The starting design is an antibody Fv modelled against a transglycosylase SLT domain-containing protein from Mycobacteriaceae. Its heavy chain (HC) and light chain (LC) bring all six complementarity-determining regions (CDRs) onto a surface of helices and loops. All structures and effects described here come from computation, not experiment.

Target sequence: MAAIRKALDIKGIHDPAARARWERGMDLVARRESNYNANAINNWDSNAARGTPSKGAFQFIAPTFAAYHQPGTSRDIHNLVAQACAFINYAMGRYGVAVDASNLADRIQQADPRRSPKGY

Starting design: VH: EVQLLESGGGLVQPGGSLRLSCAASGFTFDDYLMSWVRQAPGKGLEWVSSINIVGNMAYYADSVKGRFTISRDNSKNTLYLQMNSLRAEDTAVYYCARDPKFRMNRVTGKPVWGQGTTVTVSS VL: QAVLTQPASLSASPGASASLTCTLRSGISIGDYYIYWYQQKPGSPPQYLLRYLSDSDKQQGSGVPSRFSGSKDASANAGILLISGLQSEDEADYYCMIVLQNGWVFGGGTKLTVL

This is the structural model for those sequences.
Amino acid sequence: MAAIRKALDIKGIHDPAARARWERGMDLVARRESNYNANAINNWDSNAARGTPSKGAFQFIAPTFAAYHQPGTSRDIHNLVAQACAFINYAMGRYGVAVDASNLADRIQQADPRRSPKGY
Amino acid sequence: EVQLLESGGGLVQPGGSLRLSCAASGFTFDDYLMSWVRQAPGKGLEWVSSINIVGNMAYYADSVKGRFTISRDNSKNTLYLQMNSLRAEDTAVYYCARDPKFRMNRVTGKPVWGQGTTVTVSS
Amino acid sequence: QAVLTQPASLSASPGASASLTCTLRSGISIGDYYIYWYQQKPGSPPQYLLRYLSDSDKQQGSGVPSRFSGSKDASANAGILLISGLQSEDEADYYCMIVLQNGWVFGGGTKLTVL
């Protein structure tokens, strides 16, 4: 949660309602993906077989983390704040999530508590 | 086939405006980020702007910030570039491009570029 | 600010190989990025050649001959486009590119001359 709040500060998301929606959705994703394990590496999926295992609390493959990396944050894929920033950038860029997160759960099933876990 | 067709280029005076269009076909348009890339005569490739899948977030090169606006109409499969306060240095061929698709589990989609439309900014 | 640097020109003989480099400066590791390569002949749009992340994660563009291949030199922080068995039709400008969160970065391009 502290890393998510710091990422929201870095992204300039200050509206309390928007922050609450981002925090709720991102907390659920991080718990579903790795239970906030910054050092999580999935070595058994098809990404690992291709030499690009999913890593970190939000389970990015390295090239996608690099593509959505937030300037000014750590370039270490295992850094929680950097992963949280990259997640926000990915959600907005890939899925069209609004800056106020009003459509976060609708656009990303992994962030929707009403629906079962799904890869995103 | 995947196709991107630019239009709207032409001759314009400094300080003028143009609106470029890019008609997309052969793929699911609203599933891709889209970009504009330009090339001045005898020069290299320069990225100009990108826009996300819904059009609510855009990125610009420093050289065009505040003067150019990227937009998209997903109901018409069309990408736009509004160019205001044009300068001689904006003279270039402008290419419409489909971004690579970066996903959490893989990167897919081959880059696709249009044929380009020429903008000439001259007195 | 990420910067991709390419030599301005390179010459090689028909039948030989050319090794075109694309060096990343900015404290960012080239190993984390797909390097996209494009060929451009005069008067034509750029054509996608290939992308390279690693030997297990690479993609050849449609119709691009296998004599075009990608690699990386980690010690130089550089992507490499290798063109073997050079033909006169390979004479062109070659650009590298990476995708960042806030835009694309192109190298300055290399003019390959086949003598």

Numbering runs sequentially along each chain and follows no antibody scheme. Binder residues are marked HC or LC, and unmarked residues belong to the target.

In CDR-H3, HC Met104 lies among the target's Phe58, Phe60, Tyr90 and Tyr120, while HC Phe102 rests on Pro63, Thr64 and Ala67. Target Arg94 forms a salt bridge with HC Asp31 and also meets HC Leu33, HC Ile53 and HC Lys101. CDR-H2 covers Met92 and Gly93, and the light chain reaches Arg50, Pro63, Ala66 and Arg75. Each variant is built on and compared with the reference, the best design so far.

## Variant 1: LC position 99

LC p.Val99Trp versus the reference: a large predicted advantage to the reference. The valine, in CDR-L3, only grazes Ala67. With tryptophan, the complex has no reliable model. The indole may be too bulky for this spot, although no contacts are available to confirm it.

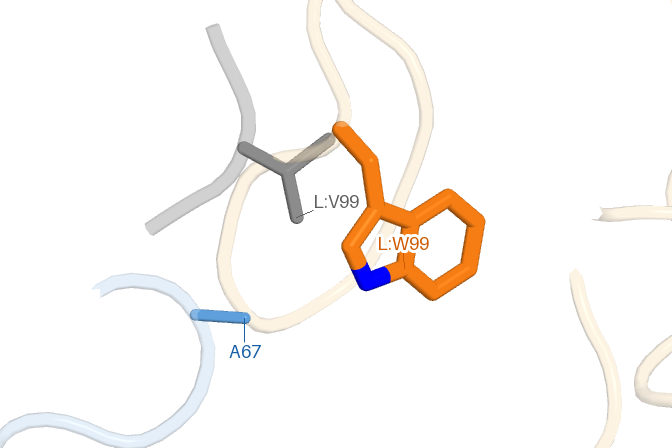
LC p.Val99Trp beside target Ala67, with the old side chain gray, the new one orange and the target blue. Each close-up shows one of several predicted models, with close polar atoms joined by dashes; the text follows the consensus of the predictions, so the two can differ.

## Variant 2: LC position 32

Toward this target, LC p.Asp32Ile is predicted to be unfavorable. The CDR-L1 aspartate brushes Ala62, Pro63 and Ala66, and the isoleucine variant cannot be placed with confidence. Such light contacts do not explain the loss. Aspartate stays.

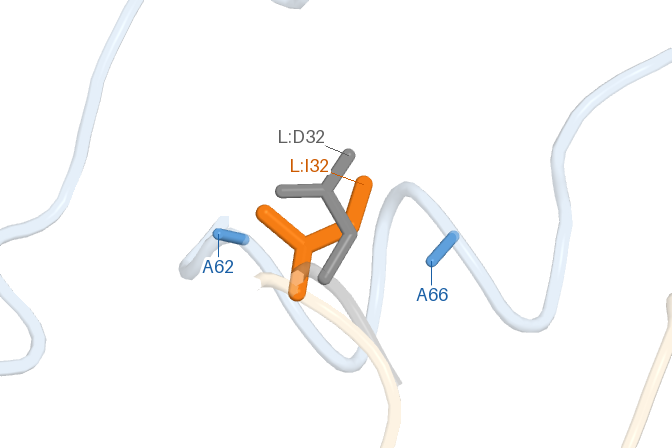
LC p.Asp32Ile near target Ala62 and Ala66.

## Variant 3: LC position 101

With LC p.Gln101Ser, the binder is expected to bind less tightly. This CDR-L3 glutamine shares a backbone hydrogen bond with Ala67 and lies against Tyr68 and Asn89. Shortening it may cost packing in this background, but no dependable structure emerges to show that. The swap is not kept.

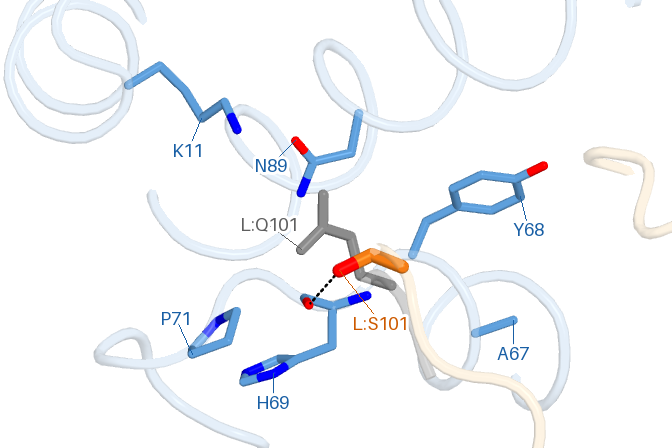
LC p.Gln101Ser with target Ala67, Tyr68, His69 and Asn89.

## Variant 4: HC 110 and LC 101

Carrying HC p.Lys110Glu/LC p.Gln101Ser, the binder is predicted to attach less firmly. HC Lys110, in CDR-H3, has no persistent target contact, and the variant's placement is uncertain. The serine already lost on its own, and adding the charge reversal does not rescue it. The starting design remains the reference.

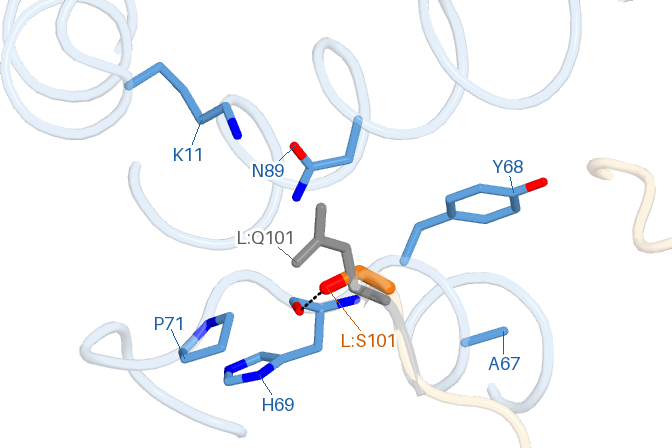
LC p.Gln101Ser, one of the two swaps, near target Ala67, Tyr68 and Asn89.

## Variant 5: HC position 104

HC p.Met104Phe versus the reference: computed binding strongly favors the reference. Methionine fits among four target aromatic rings while its backbone hydrogen-bonds to Ile61 and Tyr90. Phenylalanine yields no trustworthy complex. Both are hydrophobic, so shape is the likely difference: a flexible thioether can thread between rings where a rigid phenyl group may not fit.

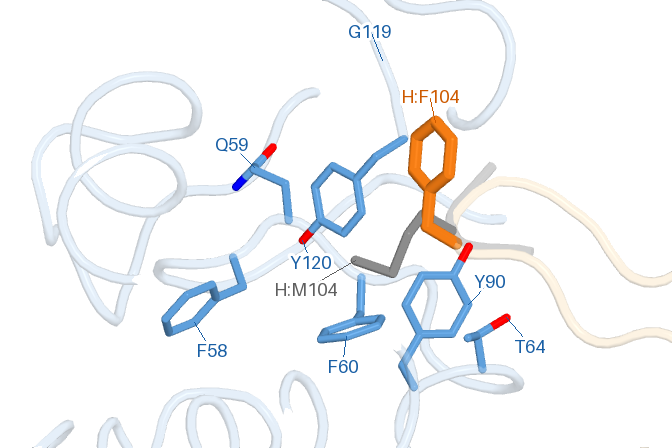
HC p.Met104Phe among target Phe58, Phe60, Tyr90 and Tyr120.

## Variant 6: HC 57, HC 103 and LC 101

For binding this target, HC p.Met57Leu/HC p.Arg103Asp/LC p.Gln101Ser is computed to be favorable. HC Arg103 offered only a backbone hydrogen bond to Thr64. Aspartate keeps it and adds a salt bridge to Arg94 and a hydrogen bond to Tyr95, putting negative charge beside a target cation.

HC Leu57 rests on Met92 as methionine did. LC Ser101 retains Ala67 and Tyr68, gives up Asn89 and bonds to the His69 backbone. The aspartate is the most plausible source of the gain, especially as serine lost alone, but no variant isolates it. All three swaps enter the new reference.

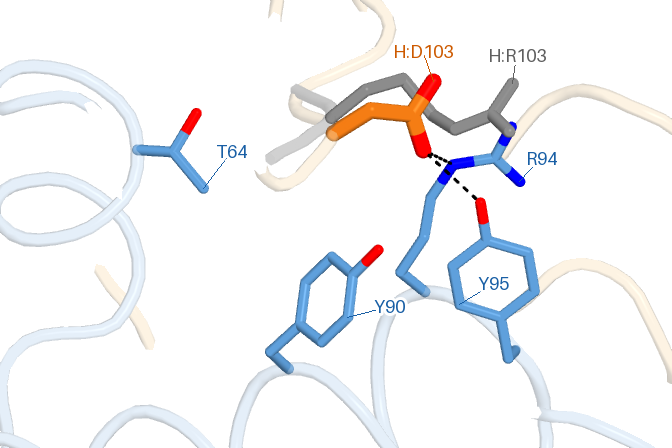
HC p.Arg103Asp with target Thr64, Tyr90, Arg94 and Tyr95.

## Variant 7: HC 102 and HC 106

With HC p.Phe102Asp/HC p.Arg106Lys, the binder is expected to bind far less tightly. In the reference, the phenyl ring covers Pro63, Thr64, Ala67 and Tyr68, whereas HC Arg106 merely skims Arg50, Ile61 and Thr64. No reliable arrangement is found for the variant. Trading that ring for a carboxylate, which is costly to remove from water, is the likelier problem. Neither swap is kept.

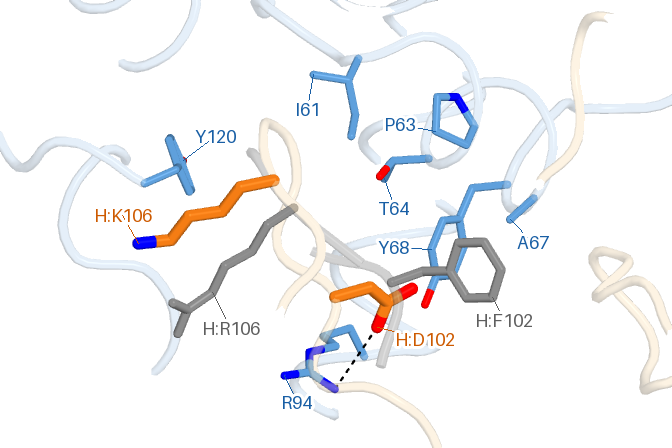
HC p.Phe102Asp/HC p.Arg106Lys near target Ile61, Pro63, Thr64, Ala67 and Tyr68.

## Variant 8: HC 59, HC 106 and LC 33

Carrying HC p.Tyr59Asn/HC p.Arg106Lys/LC p.Tyr33Glu, the binder is predicted to attach about as firmly as before. HC Asn59 loses a faint contact with Gly93, and HC Lys106 remains peripheral. LC Glu33 gives up the tyrosine's hydrogen bond to Arg75 and most of its hold on Ala66. Gains elsewhere, including a bond from HC Asp103 to Tyr90, may compensate. The reference stands, and the tolerance of HC Lys106 here further implicates HC Asp102 in variant 7.

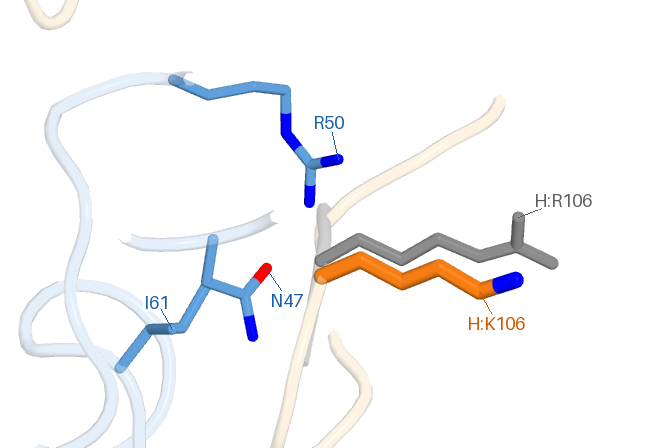
HC p.Arg106Lys beside target Asn47, Arg50 and Ile61.

## Variant 9: HC 57 and LC 28

HC p.Leu57Met/LC p.Ile28Leu versus the reference: roughly a tie in predicted binding. The restored methionine still meets Met92, and the CDR-L1 leucine lies on Arg75 as isoleucine did. Both sites appear to accept similar hydrophobic side chains. The reference is unchanged.

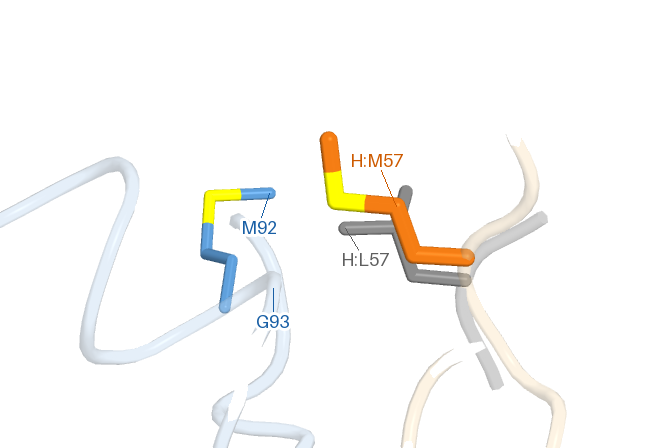
HC p.Leu57Met beside target Met92 and Gly93.

## Variant 10: HC 103 and LC 53

Against this target, HC p.Asp103His/LC p.Leu53Asn is predicted to be strongly unfavorable. The aspartate engages Arg94 and Tyr95, and the CDR-L2 leucine leans on Pro63. The variant has no credible model, but histidine cannot supply the negative charge and polar asparagine is a poorer match for a proline ring. Either or both could account for the loss, and both are dropped.

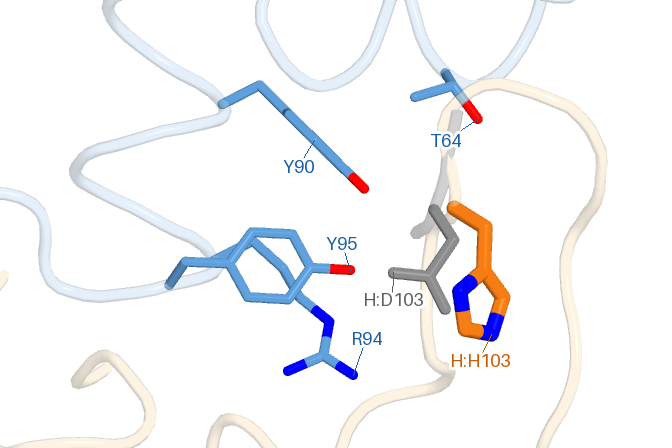
HC p.Asp103His with target Thr64, Tyr90, Arg94 and Tyr95.

## Variant 11: HC position 102

With HC p.Phe102Leu, the binder is expected to bind less tightly. Close packing against Pro63, Thr64, Ala67 and Tyr68 dwindles to glancing contact, and HC Asp31 loses its bridge to Arg94. Hydrophobicity alone seems insufficient, as this patch apparently prefers the broad face of a ring. Phenylalanine stays.

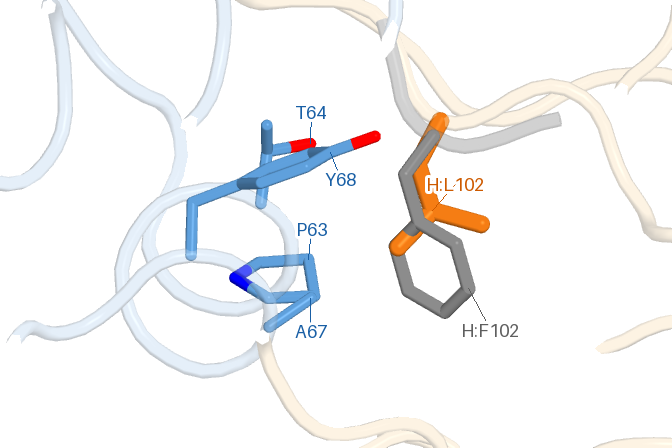
HC p.Phe102Leu against target Pro63, Thr64, Ala67 and Tyr68.

## Variant 12: HC 105, HC 107 and LC 32

Carrying HC p.Asn105Met/HC p.Val107Trp/LC p.Asp32Tyr, the binder is predicted to attach much less firmly. HC Asn105 bonds through its backbone to Asn47 and Arg50, while HC Val107 and LC Asp32 sit lightly around Pro63. The altered complex is too uncertain to inspect. Two large rings may crowd that region, but blame cannot be apportioned, and none of the swaps is retained.

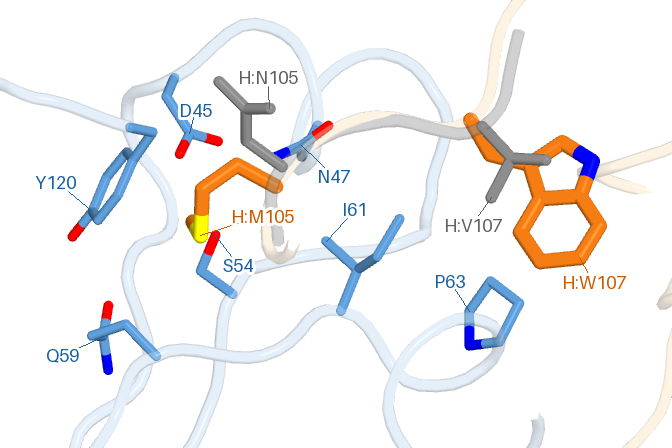
HC p.Asn105Met/HC p.Val107Trp near target Asn47, Ile61, Pro63 and Tyr120.

## Variant 13: HC 101 and HC 105

HC p.Lys101Gln/HC p.Asn105Lys versus the reference: the predicted advantage goes to the variant. HC Gln101 preserves packing on Arg94 while removing a positive charge from its side. HC Lys105 keeps the backbone bond to Asn47, loses that to Arg50, lies against Tyr120 and reaches Glu33 to form a salt bridge. The gain comes despite losing the bridge from HC Asp31 to Arg94. Both swaps make electrostatic sense, though their shares are unknown, and both join the reference.

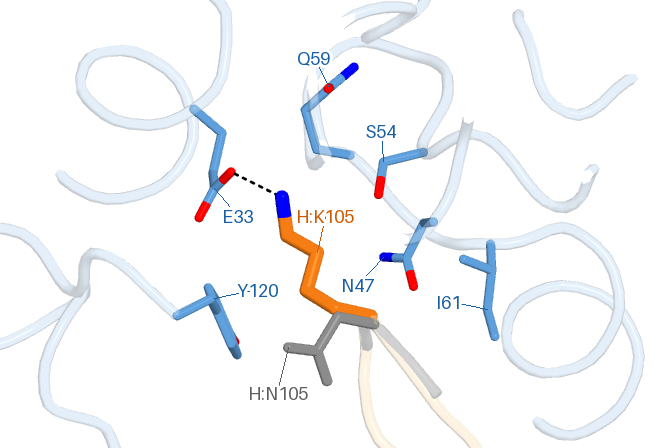
HC p.Asn105Lys with target Glu33, Asn47 and Tyr120.

## Variant 14: LC position 100

Toward this target, LC p.Leu100Asp is computed to be favorable. The CDR-L3 leucine scarcely reaches Ala67, whereas aspartate forms a salt bridge with Arg75. Other contacts shift: HC Asp103 gains a bond to Tyr90, while CDR-H2 loses packing on Gly96 and LC Ser101 loses its backbone bond to Ala67. This single swap earns the credit, probably through the new ion pair, and is carried forward.

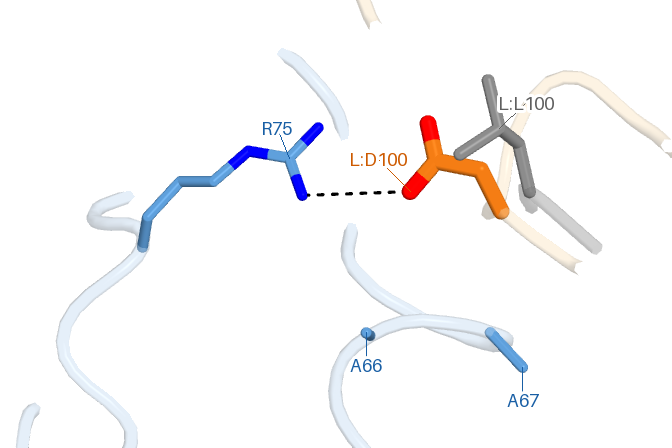
LC p.Leu100Asp with target Ala66, Ala67 and Arg75.

## Variant 15: HC 52, HC 105 and LC 101

With HC p.Asn52Thr/HC p.Lys105Tyr/LC p.Ser101Asn, the binder is expected to bind far less tightly. HC Thr52 still touches Gly93 but lacks the asparagine's bond to the Met92 backbone. HC Tyr105 lies on Asn47, Gly119 and Tyr120 but forfeits the Glu33 salt bridge. LC Asn101 still bonds to Ala66 and His69. The lost polar links to Met92 and Glu33 plausibly explain the decline, though their effects cannot be separated. The reference is retained.

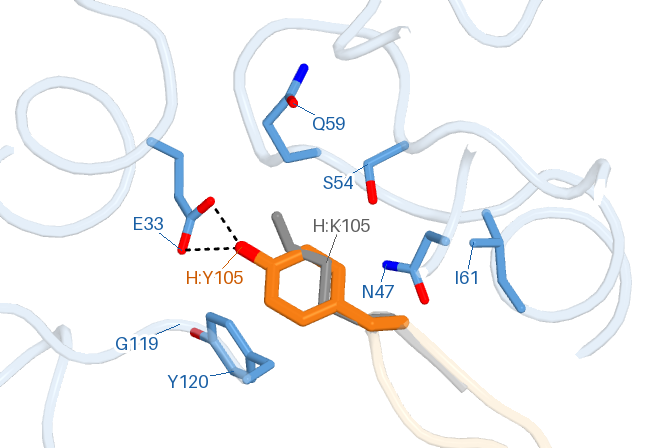
HC p.Lys105Tyr with target Glu33, Asn47, Gly119 and Tyr120.

## The resulting design

Variant 14 is the best overall, with predicted binding far better than the start. It carries HC p.Met57Leu/HC p.Lys101Gln/HC p.Arg103Asp/HC p.Asn105Lys and LC p.Leu100Asp/LC p.Gln101Ser, and its interface is modelled with confidence.

Final design: VH: EVQLLESGGGLVQPGGSLRLSCAASGFTFDDYLMSWVRQAPGKGLEWVSSINIVGNLAYYADSVKGRFTISRDNSKNTLYLQMNSLRAEDTAVYYCARDPQFDMKRVTGKPVWGQGTTVTVSS VL: QAVLTQPASLSASPGASASLTCTLRSGISIGDYYIYWYQQKPGSPPQYLLRYLSDSDKQQGSGVPSRFSGSKDASANAGILLISGLQSEDEADYYCMIVDSNGWVFGGGTKLTVL

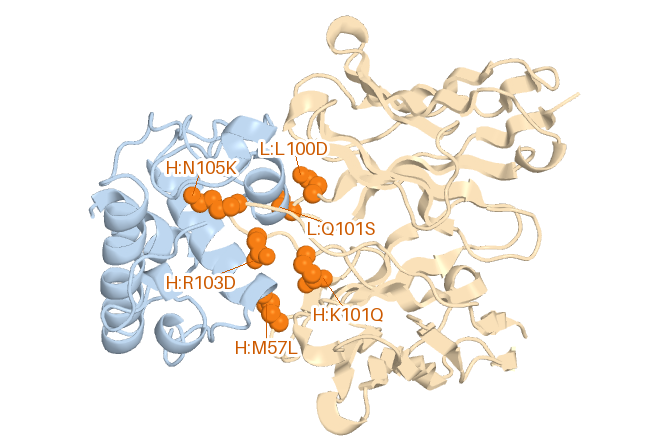
The whole final complex, with the target pale blue, the binder pale orange and side chains that differ from the start as orange spheres.

## What the target wants

The predictions favor an interface centered on CDR-H3, with an aromatic ring at HC 102 over Pro63, Thr64 and Ala67, and a flexible methionine at HC 104 among the target's aromatics. Around this core they favor complementary charges: aspartate at HC 103 for Arg94, lysine at HC 105 for Glu33 and aspartate at LC 100 for Arg75, with neutral glutamine at HC 101. Of these four, only LC Asp100 is tested alone. HC Asn52 and LC Leu53 appear worth preserving, while HC 57 seems to take leucine or methionine.

The predictions disfavor a smaller or acidic residue at HC 102, phenylalanine at HC 104, tryptophan at LC 99 and isoleucine at LC 32. More tentatively, they argue against positive charge beside Arg94 and against added bulk where the binder only skims the target.